User: What is the target, and where is its binding site?

Expert: It is a bacterial Tox-REase-5 domain-containing protein. The site combines helix and strand surfaces with neighbouring loops and the C-terminal end of the chain. All structures and binding effects discussed here are computed, not measured.

User: The target sequence is: MSARSAAYQSRITGRPADINYVVAGVKFDGFDEERGALLEAKGPGYATFVRMGGSDTAKGLVSQAERQLDATSRKLPIEWHFAEEIAALAVIKLFKFRDVTHISVIYTP

The starting design, a 74-residue minibinder, is: MEERIRERILELFRQRASRADVARVFRENLEPDQADRAVIFYNGFYHYLQRGDEAGARAAADAFIERNRGYLRR

Predicted complex (target, then binder):
């Protein structure tokens, strides 16, 4: 994990980047106790690849989302925080197209 | 005008406003037919509000204003 990605993860979760939250063998970057939400931090560098849609990157994000939803049985809120607005918007469209629900996609600069 | 909007948004941070109030204020700062543009901005702001991260909250407010300049309500 790059230093920039680690720094963003720590900013989003409030914890050191080497600390993860695990549910049914699936890792999440953090947990927000006040919202009861599992947190995923997507740092800088996603905007270029995600904008291309249909790509292996897009398929990988959907696969990760589905694993996280399966791990939680869709019973816990999941938030994906993106450092880049364009990446957040692209993933919102991707999840709508692929019918991925129960994950909040958030631009958190 | 932008400074008034920024100050109104940052007051939400200082007051530890509820998610509902944050959403309402962000939406009110846009022309009515463009209010849904606020959604991806106010949730990021609210995340920082809950964590007490003023620098993050300011960044989120600035991003909202910058990306929506053509739609800001007087």
């Amino acid at each position: 994990m790059s230093a920039r990605s680690a720094a963003y993860q720590s900013r989003i979760t409030g914890r050191p980047a080497d600390i993860n939250y695990v549910v049914a063998g699936v890792k999440f970057d953090g947990f927000d106790e006040e919202r009861g939400a599992l947190l995923e931090a997507k740092g800088p560098g996603y905007a270029t690849f995600v904008r291309m849609g249909g790509s292996d990157t897009a398929k990988g994000l959907v696969s990760q989302a589905e694993r996280q939803l399966d791990a939680t049985s869709r019973k816990l809120p999941i938030e994906w925080h993106f450092a880049e607005e364009i990446a957040a918007l692209a993933v919102i469209k991707l999840f709508k197209f692929r019918d991925v629900t129960h994950i909040s996609v958030i631009y958190t600069p | 005008m932008e400074e008034r909007i920024r100050e109104r948004i940052l007051e939400l941070f200082r007051q530890r406003a509820s998610r509902a109030d944050v959403a309402r204020v962000f939406r009110e700062n846009l022309e009515p037919d463009q209010a849904d543009r606020a959604v991806i901005f106010y949730n990021g702001f609210y995340h920082y509000l809950q964590r007490g991260d003023e620098a993050g909250a300011r960044a989120a407010a600035d991003a909202f204003i910058e990306r929506n300049r053509g739609y800001l309500r007087r």

Each trial mutates the incumbent, the best design so far. Mutated residues are the binder's, and the partners they touch are the target's.

Ala55 and Gly56, in helix 4, only graze Arg11. Is Ala55→Lys + Gly56→Leu likely to strengthen binding?

Expert: No, it probably weakens it greatly. No reliable bound arrangement emerges. Added bulk or a positive charge near the target's Arg11 could be responsible, but the two mutations cannot be separated.

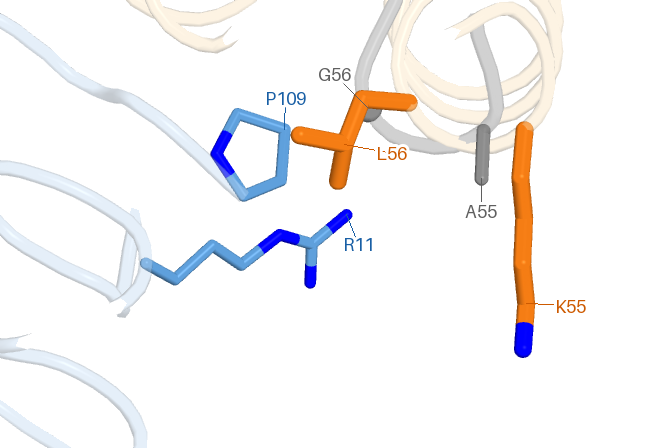
Ala55→Lys + Gly56→Leu overlaid on the incumbent's pose near Arg11 and Pro109, with old side chains gray, new ones orange and target residues blue. Each close-up shows one of several predicted models, with close polar atoms joined by dashes; only those that persist from model to model count as bonds in the text.

User: Gly44, in helix 3, lies lightly against Ile106, Tyr107 and Thr108, while Ala59, in helix 4, brushes Pro109. Predict the direction in which Gly44→Ala + Ala59→Asp shifts affinity.

Expert: Downward; affinity likely drops sharply, with no dependable docking. Both positions face the target's C-terminal stretch, which may leave little room for extra atoms or charge.

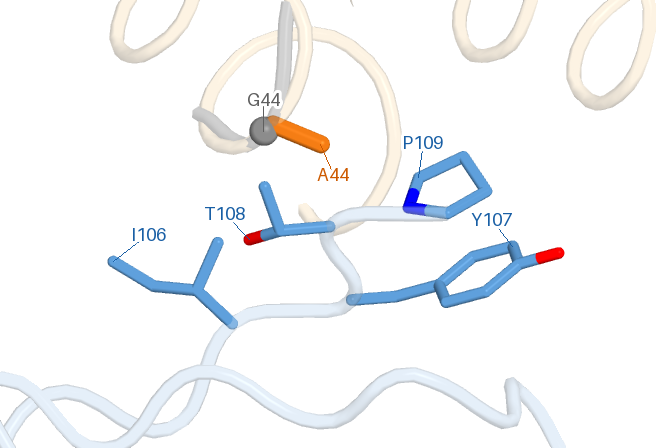
Gly44→Ala overlaid near the target's Ile106, Tyr107, Thr108 and Pro109.

User: In helix 3, Phe41 rests against Glu85 and Tyr107. Arg51 contacts Thr13, hydrogen-bonds to its backbone and forms a salt bridge with Asp32. Is Phe41→Ala + Arg51→Glu deleterious to binding?

Expert: Yes, it is predicted to be severely deleterious, leaving the binder's placement uncertain. Losing the aromatic ring and putting an acid beside the target's Asp32 are both plausible causes.

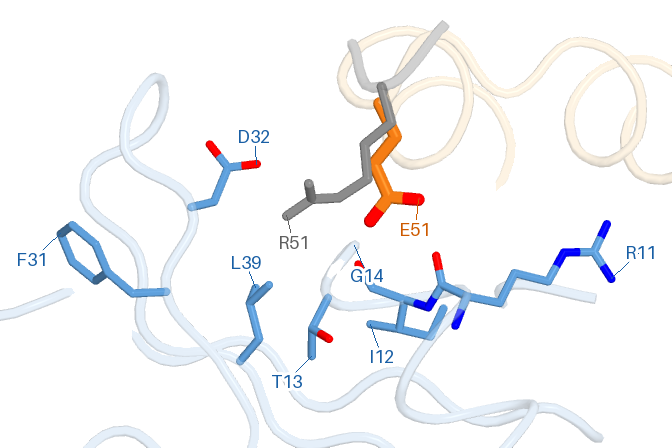
Arg51→Glu overlaid near the target's Ile12, Thr13 and Asp32.

User: Is Arg51→His, at that same contact with Thr13 and Asp32, likely to strengthen binding?

Expert: No, it probably weakens it. Histidine hydrogen-bonds to Asp32, but the salt bridge and Thr13 contacts disappear, and the binder's Ala63 loses touch with Tyr107. Arginine's reach and charge seem to suit this spot better.

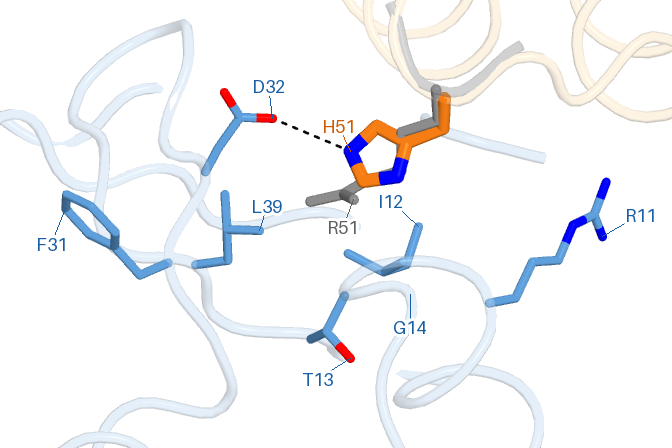
Arg51→His beside the target's Thr13 and Asp32.

User: Also in helix 3, Asp36 has no stable partner. His47 hydrogen-bonds to Arg35 and the Ile12 backbone, and nestles against Ile12, His81 and Thr108. Predict how Asp36→Glu + His47→Tyr shifts affinity.

Expert: Upward; affinity likely rises, and this becomes the incumbent. Tyr47 keeps the backbone bond and all three packing partners, and now leans on Arg35 instead of hydrogen-bonding to it. Glu36 has no partner. The binder's Arg19 no longer sits near the like-charged Arg35, although its Asn43 and Tyr48 each lose a contact. The larger ring may fill the site better, but its contribution is not isolated.

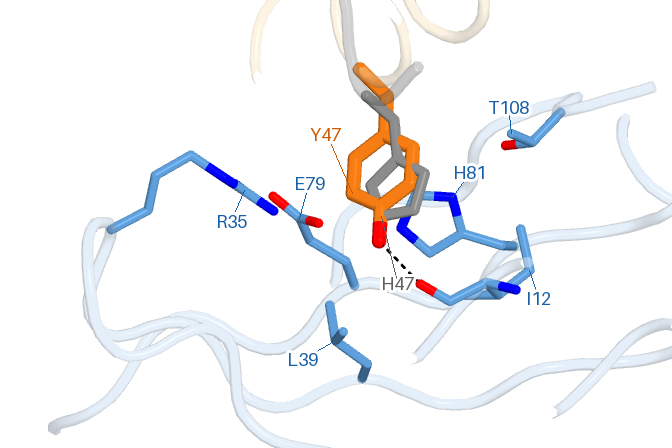
His47→Tyr among the target's Ile12, Arg35, His81 and Thr108.

User: Phe41 lies against Glu85 and Tyr107, and Arg67, in helix 4, forms a salt bridge with Glu85. Is Phe41→Leu + Arg67→Ala deleterious?

Expert: Yes, strongly so in the prediction. Leu41 retains only Tyr107, and Ala67 scarcely reaches Glu85. New salt bridges, from the binder's Glu36 to Lys96 and its Arg37 to Glu85, do not compensate. The original ring and charge around Glu85 probably matter, though their shares are unknown.

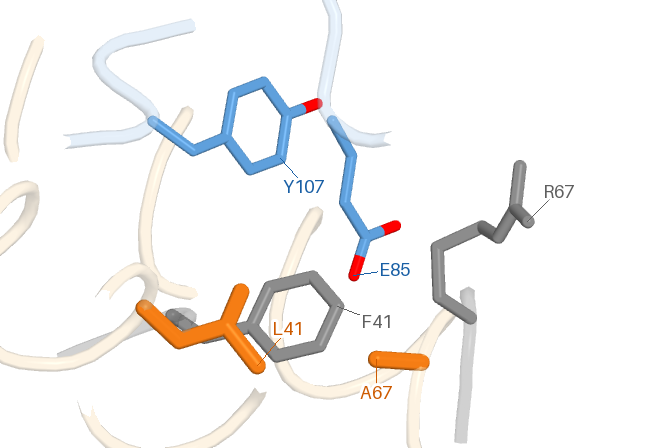
Phe41→Leu + Arg67→Ala beside the target's Glu85 and Tyr107.

User: Ala63, in helix 4, fits against Tyr107 and Pro109. Is Ala63→Ser likely to strengthen binding?

Expert: No, it probably weakens it greatly. Serine only skims Tyr107 and loses Pro109, while the binder's Arg51 trades a bond to the Ile12 backbone for a salt bridge with Asp32. A hydroxyl is costly to bury without a partner, so this patch seems to prefer a nonpolar methyl.

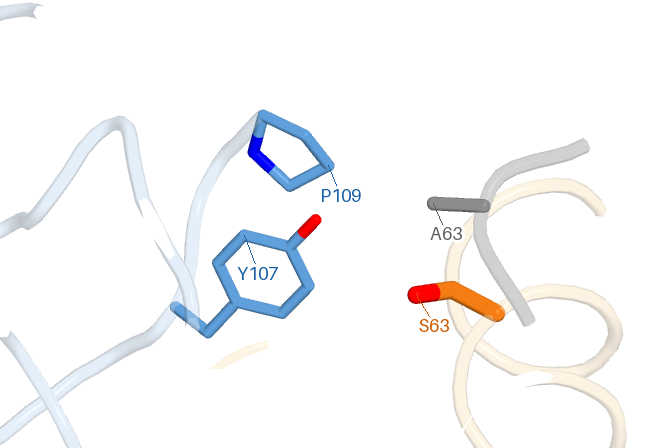
Ala63→Ser beside the target's Tyr107 and Pro109.

User: Ala23, in helix 2, makes no lasting contact, whereas Ala63 meets Tyr107 and Pro109. Predict how Ala23→Arg + Ala63→Glu shifts affinity.

Expert: Downward; affinity likely drops steeply, and no credible complex forms. Position 63 is the likelier cause because it lies in the interface, but this pair cannot establish that.

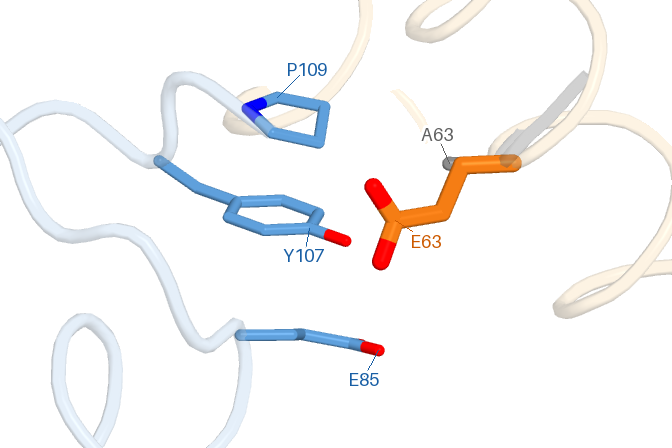
Ala63→Glu overlaid near the target's Glu85, Tyr107 and Pro109.

User: Is Ala63→Glu alone, facing those same two rings, deleterious?

Expert: Yes, it is expected to be highly deleterious. Again the binder finds no reliable placement, so glutamate is sufficient without the mutation at 23. Together with serine, this suggests a snug site that disfavors polar groups.

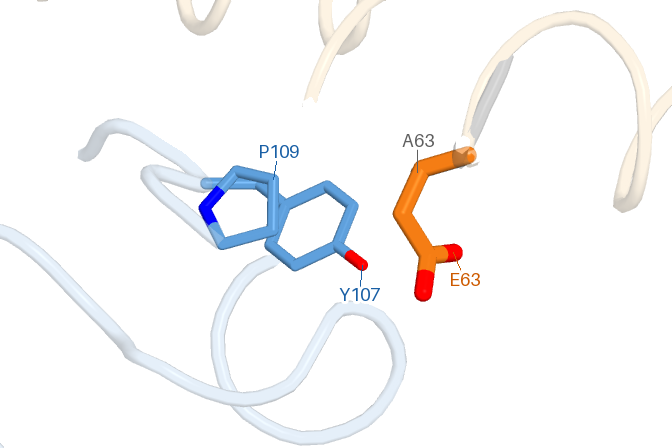
Ala63→Glu overlaid near the target's Tyr107 and Pro109.

User: Tyr47 bonds to the Ile12 backbone and presses against Ile12, Arg35, His81 and Thr108. Is Tyr47→Arg likely to strengthen binding?

Expert: No, it probably weakens it. Arginine keeps the backbone bond and adds a salt bridge with Asp32, but of the packing partners only His81 remains. The binder's Tyr48 and Arg51 also lose hydrogen bonds to Arg11 and Ile12, despite new contacts from its Ile40 and Asn43. A broad ring appears more useful here than another charge pair.

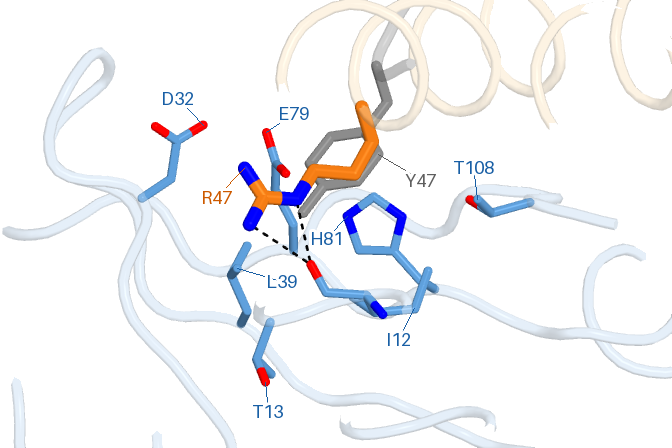
Tyr47→Arg among the target's Ile12, Asp32, His81 and Thr108.

User: Neither Asn29, in helix 2, nor Glu54, in helix 4, touches the target consistently. Predict how Asn29→Ser + Glu54→Arg shifts affinity.

Expert: Upward; affinity likely rises, making this the incumbent. Neither new residue finds a partner, and the binder's Ala63 slips from Tyr107 in this model, so the contacts do not explain the gain.

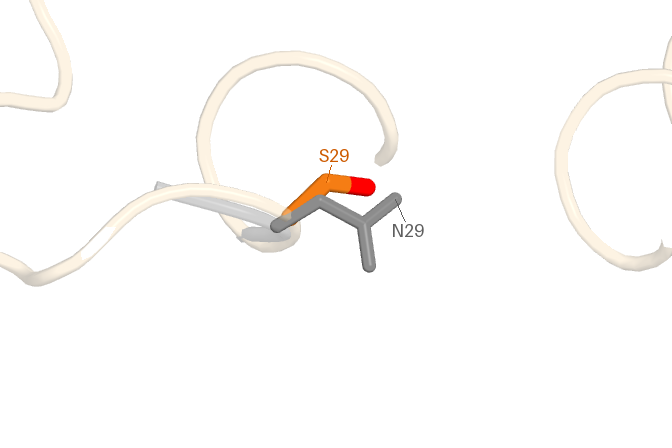
Asn29→Ser, with no target residue close enough to draw.

User: Gln50, in helix 3, now rests only on Arg35. Is Gln50→Tyr deleterious?

Expert: No; it is predicted to be advantageous, and the incumbent now includes it. Tyr50 hydrogen-bonds to Asp32 and Glu34 and lies against both, as well as Arg35. The binder's Tyr48 gains packing with Arg11, while its Tyr47 gives up Arg35. Tyrosine plausibly suits this charged patch because its ring covers the side chains while its hydroxyl supplies polar bonding.

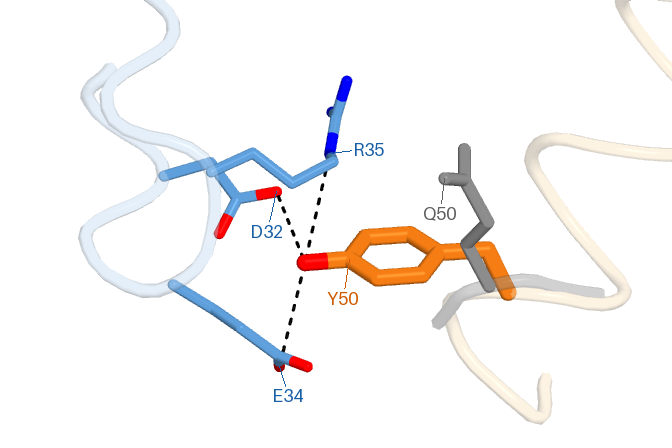
Gln50→Tyr against the target's Asp32, Glu34 and Arg35.

User: Ile40, in helix 3, sits against Leu89 and Tyr107, and Gly44 skims residues 106 to 108. Is Ile40→Tyr + Gly44→Lys likely to strengthen binding?

Expert: No, it probably weakens it greatly, with no trustworthy pose. Both replacements are larger, and either might hold helix 3 away from the target's strand.

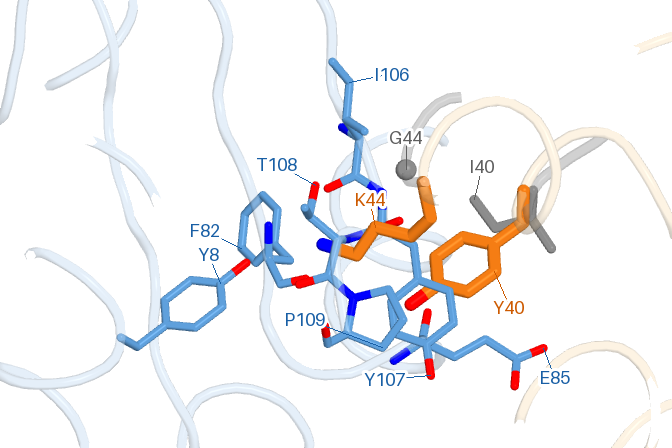
Ile40→Tyr + Gly44→Lys overlaid near the target's Glu85, Ile106, Tyr107 and Thr108.

User: Ala60, in helix 4, touches Pro109. Predict how Ala60→His shifts affinity.

Expert: Downward; affinity likely drops sharply. Histidine keeps Pro109 and bonds to the Tyr107 backbone, but the binder shifts. It gains contacts with Glu85, Ala88 and Ile92, while its Tyr47 loses the Ile12 backbone bond and its Tyr48 loses Arg11. The extra bulk seems to lever those tyrosines out of position.

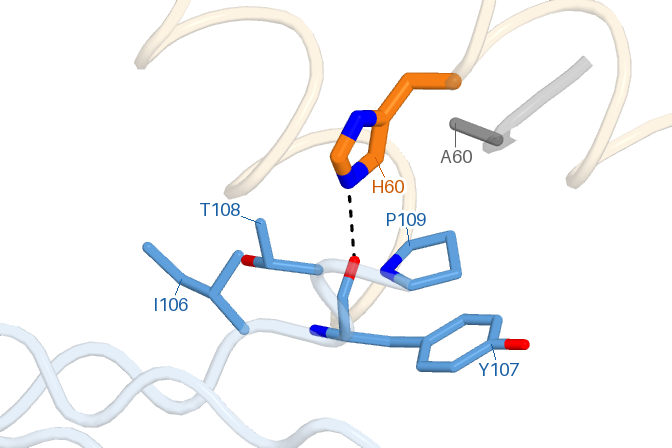
Ala60→His beside the target's Tyr107 and Pro109.

User: Gly44 makes only glancing contact with Ile106, Tyr107 and Thr108. Is Gly44→Ala alone deleterious?

Expert: Yes, it is predicted to be severely deleterious; no convincing complex remains. Alanine usually favors helices, yet even a methyl appears too much here. Glycine probably lets the helix approach the target closely, which fits both earlier pairs involving this position.

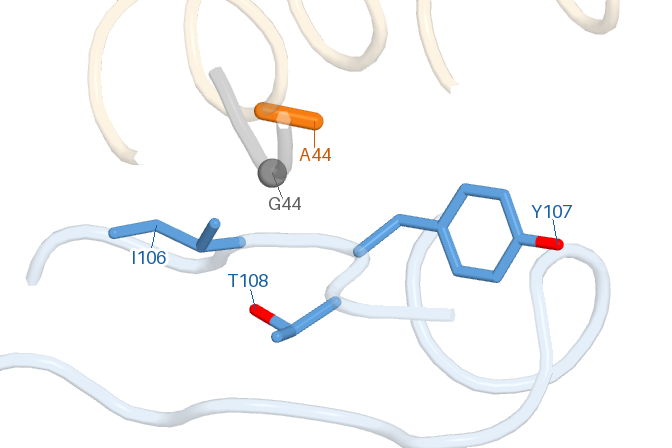
Gly44→Ala beside the target's Ile106, Tyr107 and Thr108.

User: Ile40 meets Leu89 and Tyr107, and Arg51 bonds to the Ile12 backbone. Is Ile40→Glu + Arg51→Ala likely to strengthen binding?

Expert: No, it probably weakens it greatly. The binder docks differently, with Glu40 near the like-charged Glu33 and Glu34, and Ala51 just brushing Val22. Removing a hydrophobic contact and a hydrogen bond together may release the original pose, though neither can be singled out.

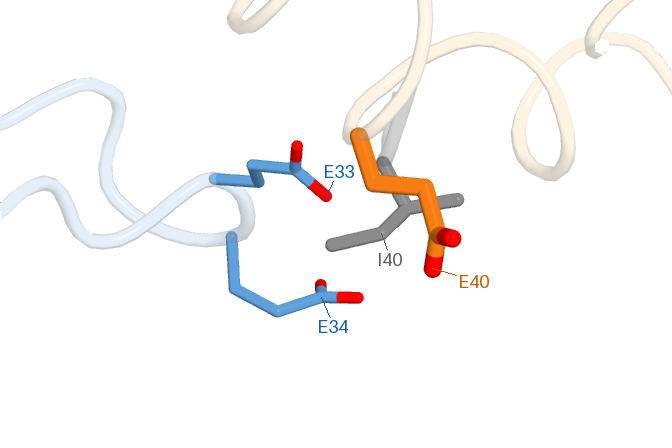
Ile40→Glu near the target's Glu33 and Glu34, with the old binder overlaid on the new pose.

User: Returning to Ala60 and its contact with Pro109, predict how Ala60→Leu shifts affinity.

Expert: Downward; affinity likely drops substantially. Leucine reaches both Tyr107 and Pro109, and the binder's Tyr47 picks up Thr108, but its Tyr50 loses Asp32 and the hydrogen bond to Glu34. Since histidine also fares badly, size seems to be the problem: a local gain disturbs contacts farther away.

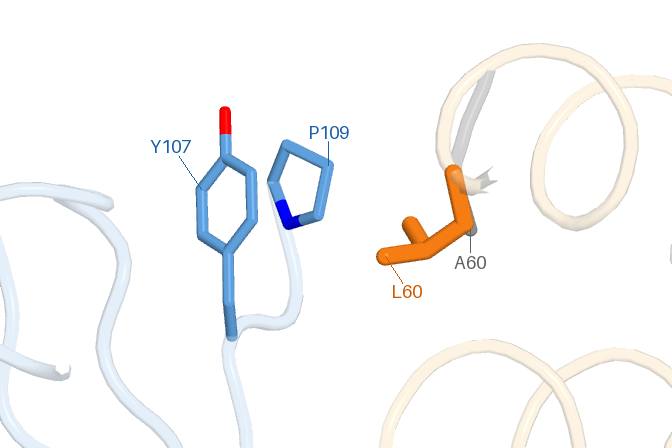
Ala60→Leu beside the target's Tyr107 and Pro109, with the old binder overlaid on the new pose.

User: Which design is best overall?

Expert: The incumbent carrying Asn29→Ser + Asp36→Glu + His47→Tyr + Gln50→Tyr + Glu54→Arg. It is predicted to bind far better than the start, with a confidently modelled interface.

Its sequence is: MEERIRERILELFRQRASRADVARVFRESLEPDQAERAVIFYNGFYYYLYRGDRAGARAAADAFIERNRGYLRR

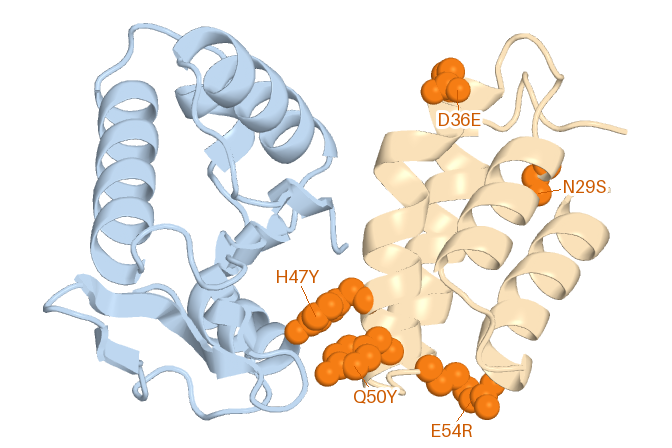
The final complex, with the target pale blue, the binder pale orange and side chains that differ from the start as orange spheres.

User: What does this target want from a binder?

Expert: The predictions favor an interface carried by helix 3 and supported by helix 4. They favor tyrosine at binder position 47, against His81 and the Ile12 backbone, and at 50, across Asp32, Glu34 and Arg35. Arg51 supplies a long hydrogen-bond donor to the Ile12 backbone. Tyr48, never mutated, joins Arg11 to Thr108 and Pro109.

Hydrophobic Ile40 and Phe41 cover Tyr107, with Leu89 and Glu85 respectively, and Arg67 pairs with Glu85, though these three change only in paired mutations. Facing the target's C-terminal stretch, the predictions favor very small residues: glycine at 44 and alanine at 60 and 63. They argue against any side chain at 44, bulk at 60, polarity at 63, and trading away the ring at 47 or the arginine at 51.